# Fitting an antibody to an acidic loop on YbeY

The chemical problem at this site was to grip a surface that mixed charge with grease. Our target, the endoribonuclease YbeY from an Actinomycetes bacterium, presented an aspartate-rich loop beside helices bearing both charged and nonpolar side chains. Carboxylates are costly to pull out of water unless they receive new partners, while nonpolar groups gain from being covered.

The target sequence was: MTVELVNRSGALIPENEIVSLIDFGIGYMELNPECEISMSFVDVQEMEELHIKWMQEDGPTDVLSFPMDMPEKKGDVVTLGDIVISPAVAAKQALDAGHSTEHEMYILVTHGLLHILGYDHADKDEEKIMFALQEKIVEEWKNK

We began from this antibody Fv: VH: EVQLVQSGAEVKKPGASVKVSCKASGYFFTLNLIYWVRQAPGQGLEWIGEIFPIIDYKNFNEKFKSRATLTVDTSTSTAYLELSSLRSEDTAVYYCARAGKQFYWGQGTLVTVSS VL: DIQMTQSPSSLSASVGDRVTITCKASQNINSYLAWFQQKPGKAPKGLIYSASSLESGVPSRFSGSGSGTDFTLTISSLQPEDFATYYCQQLYDSPKTFGQGTKVEIK

This is the structural model for those sequences.
């Protein structure tokens, strides 16, 4: 019960796999398994509204992350934050990247998790590290 | 409370190697970038390299790349710098640091290379 | 490598003075710059991250500004405990180079 998932997108999403991936990612990052995260899957219109409201940017985007609490030490139980994903934008990106929509959603879910954990770019190489880490988490989750 | 506790001072002869440890506590060791930095007596700070513990991500100052090895032991939350083929100009205080929005520094490890 | 040049190399000032230290990067580093304070025999202490953001627990008399290539650390009212050497560091690209330092001496 660490992941609350709400699908308002109207698309079919792999809910069980997404919950499993987030649980795996929480463990991979050595967080307390009782840490809480909220996930919302939204349609393009809702994503555009959120993107403008919170980022002041036009158009839909693939994922938005809203950090809440940051654990300070190993074992802390906190509410990490909210992740919002557009399956429709993910499908377009999957075509461009040459992989399945499901794979793209796994990448975006993991990307949202890492952003909530505060990969905050004090060092510019943290962006490259974040991308390498999300790929490794998804790969290891698939091979478990 | 975040702490980085380094191994004690070392005296080495030219041509030897030294391995400095940096034990971290009070934060997520695997999720944070670690710098290694040195300071020769009376001199400024010199960045040696960086390591990100949970993945095999390392970068080095080219000056040290052929002689420096960065490793971690995630089970003990310890980072290591090994510097080989020591010369007298390698005499310095060696620091580990956790980079981020809040920098945390180890206390430093004096390495003296006697000529 | 990105070179970081601090000015001045040293300065003397009185308690209460406004002190300004500059750091110039040899290329655009956006806002990937940190400032550190180091007292003799001690490890460096972080002051500023991302060019202008104050680290937790750092007194509000310290501030940072700038982006691109030109950066400034300001101490609005110098205190006796501010006697130290100050370093900038770019965190944009490896090697993550430091400036040569600015020694602040209290008159």
């Amino acid at each position: 019960m660490t992941v609350e998932l709400v699908n308002r997108s109207g698309a079919l999403i792999p809910e069980n796999e997404i919950v499993s991936l987030i649980d795996f990612g929480i463990g991979y990052m050595e967080l307390n398994p009782e840490c809480e995260i909220s996930m919302s899957f939204v349609d393009v219109q809702e994503m555009e509204e959120l993107h403008i409201k919170w980022m002041q940017e036009d158009g839909p985007t693939d994922v938005l992350s809203f950090p809440m609490d940051m654990p300070e030490k190993k074992g802390d139980v906190v509410t990490l934050g909210d992740i919002v994903i557009s399956p429709a934008v993910a499908a377009k990106q999957a075509l461009d990247a040459g992989h399945s929509t499901e794979h793209e959603m796994y990448i975006l879910v993991t990307h949202g998790l890492l952003h909530i954990l505060g990969y905050d770019h004090a060092d510019k190489d943290e962006e490259k590290i974040m991308f390498a880490l999300q790929e490794k988490i998804v790969e290891e989750w698939k091979n478990k | 409370e975040v702490q980085l506790v380094q191994s004690g001072a070392e005296v080495k002869k030219p041509g030897a190697s030294v391995k400095v440890s940096c034990k971290a506590s009070g934060y997520f060791f695997t999720l944070n970038l670690i710098y290694w930095v040195r300071q020769a007596p009376g001199q400024g700070l010199e960045w040696i390299g960086e390591i990100f513990p949970i993945i095999d991500y390392k970068n080095f100052n080219e000056k040290f790349k052929s002689r420096a090895t960065l490793t971690v032991d995630t089970s003990t939350s310890t980072a290591y710098l090994e510097l080989s083929s020591l010369r007298s100009e390698d005499t310095a205080v060696y620091y580990c640091a956790r980079a981020g929005k809040q920098f945390y520094w180890g206390q430093g490890t004096l390495v003296t290379v006697s000529s | 490598d990105i070179q970081m040049t601090q000015s001045p190399s040293s300065l003397s000032a009185s308690v209460g003075d406004r002190v300004t230290i500059t750091c110039k990067a040899s290329q655009n580093i956006n806002s990937y710059l940190a400032w550190f304070q180091q007292k003799p025999g001690k490890a460096p202490k972080g002051l500023i991250y991302s060019a202008s953001s104050l680290e937790s627990g750092v007194p509000s008399r310290f501030s940072g500004s700038g982006s691109g290539t030109d950066f400034t650390l300001t101490i609005s009212s110098l205190q006796p405990e501010d006697f130290a050497t100050y370093y900038c560091q770019q965190l944009y690209d490896s090697p993550k180079t430091f400036g040569q330092g600015t020694k602040v001496e209290i008159k």

HC and LC mark the binder's heavy and light chains, and residues without either label belong to the target. Numbering runs sequentially along each chain, following no antibody scheme. All structures and outcomes were computed, and none was checked by experiment. In each round, a script edited the incumbent, the best design up to that point.

## 1. HC F28M + HC F103W

In the HC F28M + HC F103W variant, the predicted bond with the target was about as strong as in the starting design, which remained the incumbent. In CDR-H1, HC F28 had rested against L31 and P71. The flexible methionine kept P71 and traded L31 for K73 and K74. HC 103, in CDR-H3, made no lasting contact with either ring, and HC I54 lost touch with L133.

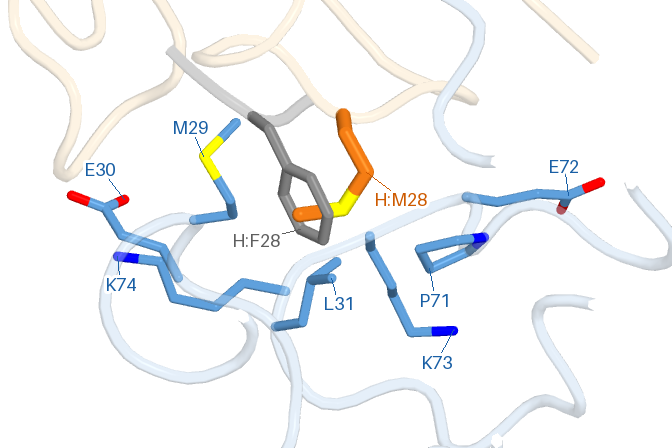
HC F28M near L31, P71, K73 and K74, with the old side chain gray, the new one orange and target residues blue. Each close-up shows one of several predicted models, with close polar atoms joined by dashes; the discussion ignores those that don't recur across predictions.

## 2. HC F28M + HC I34L

For HC F28M + HC I34L, predicted affinity improved over the incumbent, and both edits were carried forward. The methionine again lay along P71, K73 and K74, while HC 34 had no stable contact before or after. Nearby, HC T30 gained a hydrogen bond to E30. The leucine may have subtly reshaped CDR-H1, but neither edit was tested alone, so the credit belonged to the pair.

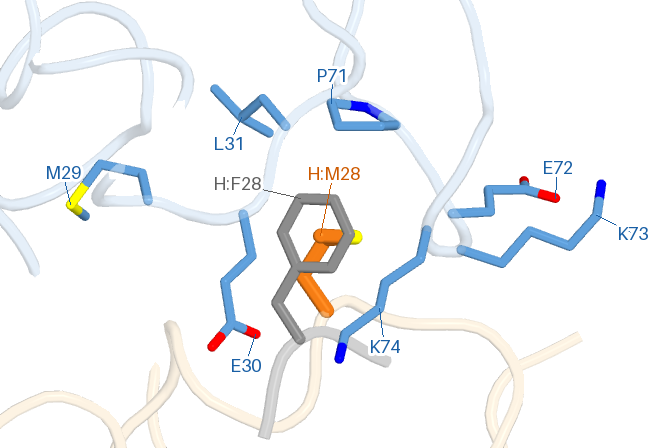
HC F28M beside E30, L31 and the stretch from P71 to K74.

## 3. HC Y27N + LC S50Y

After HC Y27N + LC S50Y, predicted affinity held, and the incumbent stayed. HC 27 exchanged a backbone hydrogen bond with E72 for contact with K74. In CDR-L2, a serine that had grazed A122 became a tyrosine leaning on H121. HC M28 shifted from K73 and K74 toward M29 and E30, and HC T30 lost its bond to E30. The gains and losses apparently balanced.

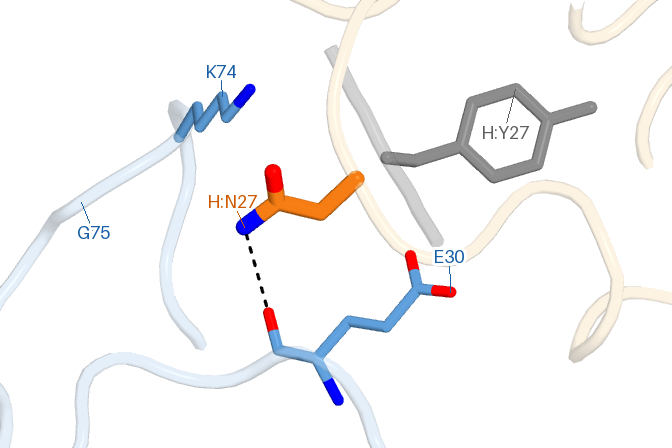
HC Y27N near E30, K74 and G75, with the old binder laid onto the new pose.

## 4. LC L91S

In the LC L91S variant, the modelled bond with the target was far weaker than in the incumbent. This CDR-L3 leucine had nestled against A122 and D123, its backbone hydrogen-bonded to that of K124. Serine kept only a glancing contact with D123, and HC L33 and HC Y35 also lost their hold on that aspartate. The leucine's nonpolar shape probably seated the acidic loop for both chains.

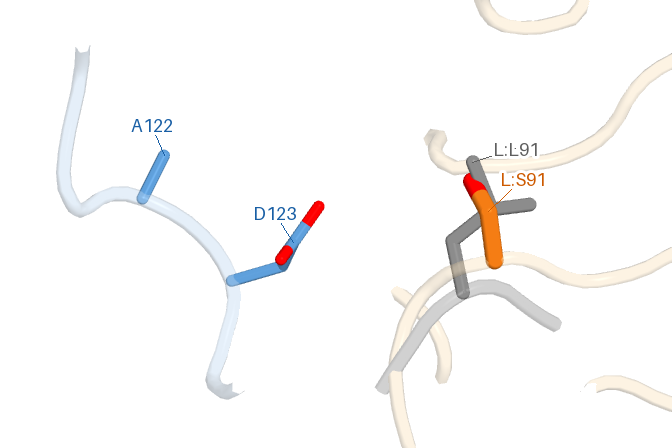
LC L91S beside A122 and D123.

## 5. HC L33N + HC E50W

With HC L33N + HC E50W, predicted affinity was greatly diminished versus the incumbent. HC L33, in CDR-H1, had covered D123, whereas asparagine only brushed I129. In CDR-H2, tryptophan removed a negative charge close to D123 and D125 and lay against D125 and I129. Relieving that repulsion should help in principle, yet the hydrogen bond from HC Y35 to D123 disappeared. Either edit, or both, could have disturbed the fit.

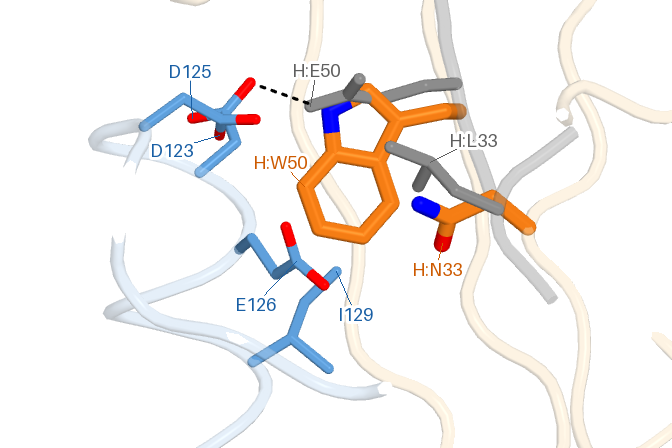
HC L33N + HC E50W among D123, D125, E126 and I129.

## 6. HC L31W

Following HC L31W, computed affinity held, so the leucine stayed. This CDR-H1 residue had touched M29 and made a backbone hydrogen bond to Y119. Tryptophan kept both, hydrogen-bonded to the M29 backbone, and spread across L31, M70, P71 and L117. Elsewhere, HC N59 lost its bond to D125. A large ring suited this nonpolar patch, and the contacts did not clearly explain why it brought no gain.

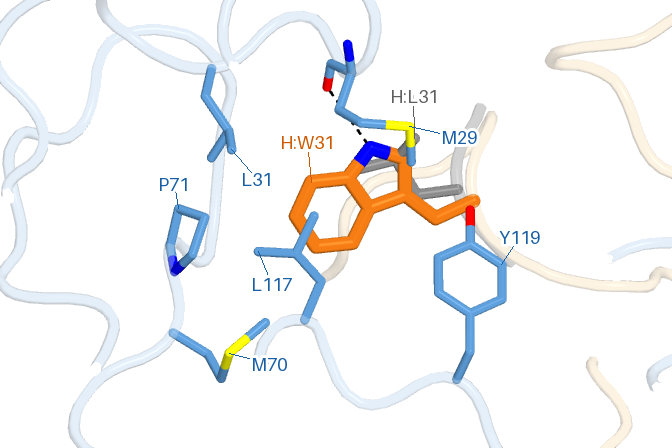
HC L31W among M29, L31, M70, P71, L117 and Y119.

## 7. HC L33N + LC L91Y

In the HC L33N + LC L91Y variant, the predicted bond was far weaker than in the incumbent. Both leucines had pressed against D123, but the new complex could not be placed reliably, leaving no contacts to compare. A polar amide on one side and a bulky ring on the other may have spoiled the loop's seat, though their effects could not be separated.

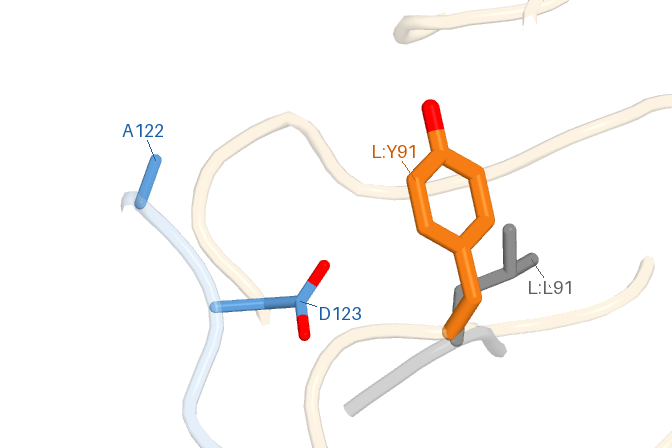
HC L33N + LC L91Y, showing the LC edit near A122 and D123.

## 8. HC L33V

For HC L33V, predicted affinity was diminished versus the incumbent. Valine touched E126 in place of D123, and HC Y57 slipped off D125. Valine is nonpolar too, but shorter and branched nearer the backbone. Since neither it nor asparagine had preserved the D123 contact, the position seemed to need both leucine's reach and its nonpolar character.

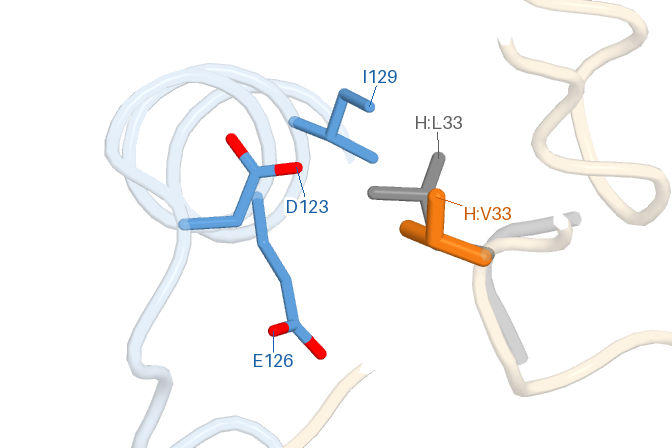
HC L33V near D123, E126 and I129.

## 9. LC L91D

As a result of LC L91D, predicted affinity decreased sharply. The leucine's contacts with A122, D123 and K124 gave way to an arrangement too uncertain to interpret. Aspartate would have put a negative charge beside an already acidic loop. But uncharged serine had also fared badly, so losing the leucine's fit was the likelier common cause, with repulsion a possible extra penalty.

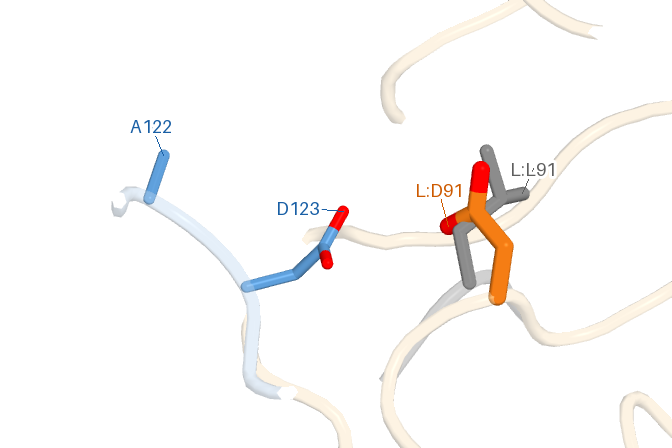
LC L91D beside A122 and D123.

## 10. HC I54K

In the HC I54K variant, the predicted bond was stronger than in the incumbent, and the lysine was carried forward. This CDR-H2 isoleucine had leaned on Y28 and M29. Lysine kept contact with Y28, hydrogen-bonded to its backbone, and formed a salt bridge with E30. Its hydrocarbon stem and charged tip plausibly suited this junction of helix and loop. HC K101 also gained a salt bridge with D120 and HC I55 reached K136, while HC Y27 lost its backbone bond to E72.

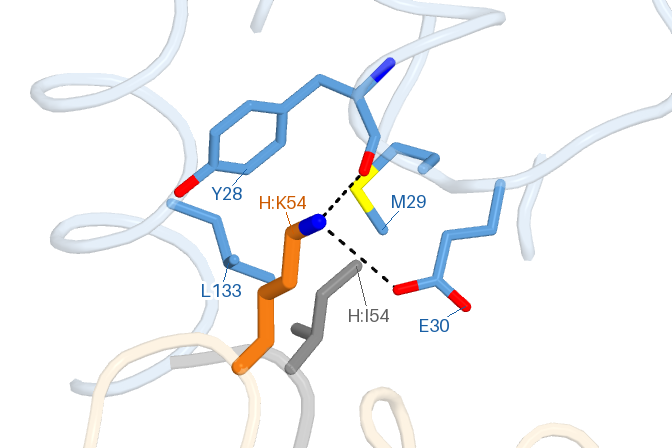
HC I54K among Y28, M29, E30 and L133.

## 11. HC N32H + LC S94L

With HC N32H + LC S94L, predicted affinity was retained, and the incumbent stood. HC 32 made no persistent contact in either form. In CDR-L3, leucine gave up the serine's hydrogen bond and only skimmed D125. HC Y57 gained a hydrogen bond to that same aspartate, which may have compensated.

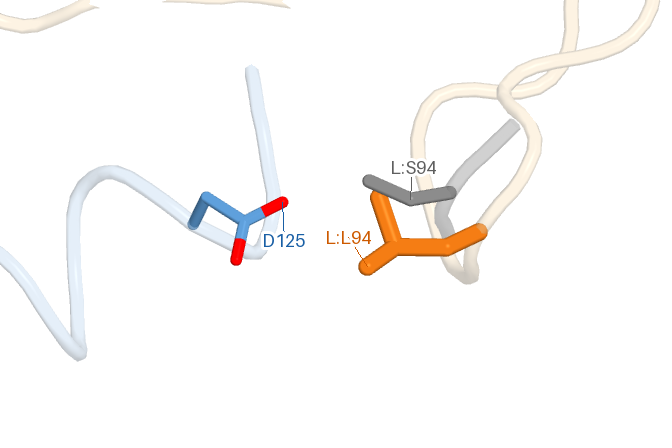
HC N32H + LC S94L, showing the LC edit beside D125.

## 12. HC N59H

After HC N59H, modelled affinity held, and the edit was not kept. The CDR-H2 asparagine had hydrogen-bonded to D125, which histidine scarcely reached, and HC K101 lost its close fit against D120. With other partners around D125, this particular hydrogen bond appeared dispensable.

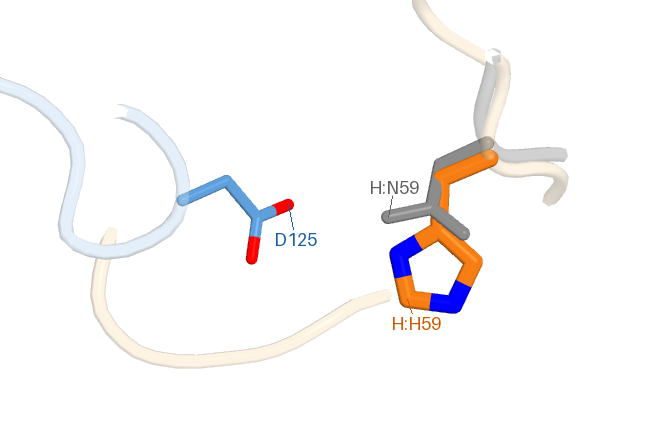
HC N59H beside D125.

## 13. HC Y57F

In the HC Y57F variant, the predicted bond was about as strong as in the incumbent, which stayed. Like tyrosine, phenylalanine lay across D125 and I129 from CDR-H2, and it also touched K128. The ring seemed sufficient against this helix without its hydroxyl.

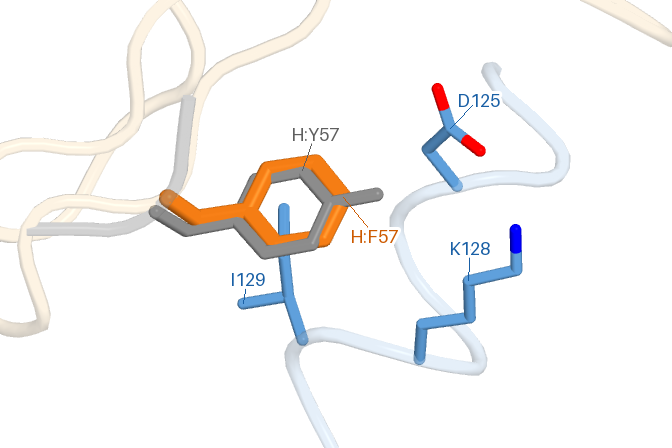
HC Y57F against D125, K128 and I129.

## 14. LC Y32F

For LC Y32F, computed affinity was retained, and the incumbent was unchanged. Both CDR-L1 rings covered the same stretch, H121 through K124. The aromatic surface presumably did the work, with little help from the hydroxyl.

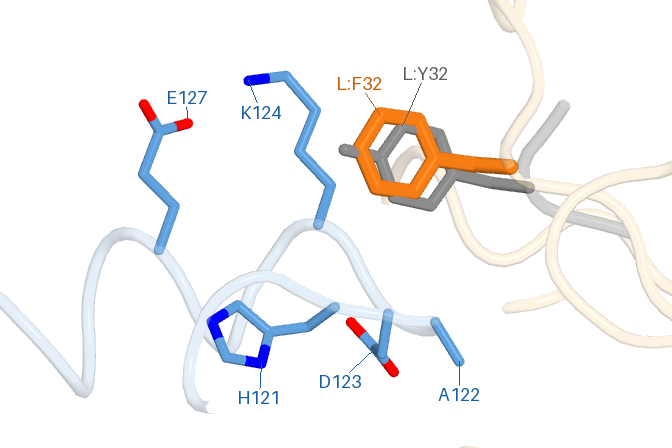
LC Y32F along H121, A122, D123 and K124.

## What this target wanted

The best design came from round 10 and carried HC F28M + HC I34L + HC I54K. Its predicted binding was far better than that of the start, although the modelled interface earned only moderate confidence.

Its sequence was: VH: EVQLVQSGAEVKKPGASVKVSCKASGYMFTLNLLYWVRQAPGQGLEWIGEIFPKIDYKNFNEKFKSRATLTVDTSTSTAYLELSSLRSEDTAVYYCARAGKQFYWGQGTLVTVSS VL: DIQMTQSPSSLSASVGDRVTITCKASQNINSYLAWFQQKPGKAPKGLIYSASSLESGVPSRFSGSGSGTDFTLTISSLQPEDFATYYCQQLYDSPKTFGQGTKVEIK

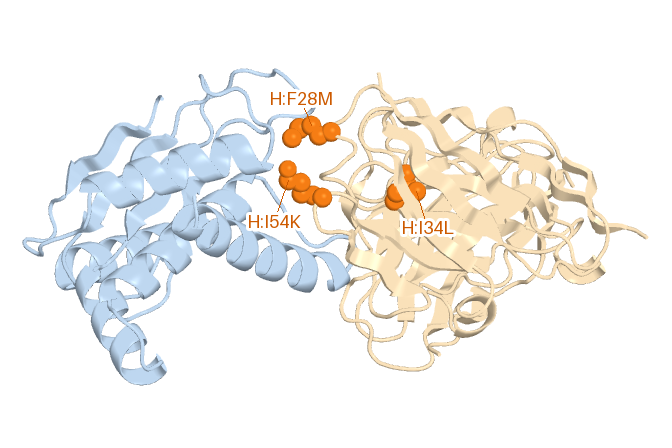
The final complex, with the target pale blue, the binder pale orange and side chains changed from the start as orange spheres.

Above all, the predictions favored leucines at LC 91 and HC 33, fitted against the loop around D123. Charged and polar partners completed that grip: LC K96 paired with D123 and D125, HC K101 with D120, and HC Y35 with D123, though none was itself edited. At HC 54, the predictions preferred lysine, within reach of E30 and the Y28 backbone. They favored HC M28 and HC L34 as a pair, although neither held a steady contact in the final model.

Aromatic rings served at HC 57 and LC 32, with or without a hydroxyl, and the unedited HC F52 covered Y119, I129 and L133. Extra bulk at HC 31 was tolerated without reward, as was losing an individual hydrogen bond to D125. What the predictions argued against was shortening either central leucine, making it polar, or accepting new contacts elsewhere at the expense of the fit around D123.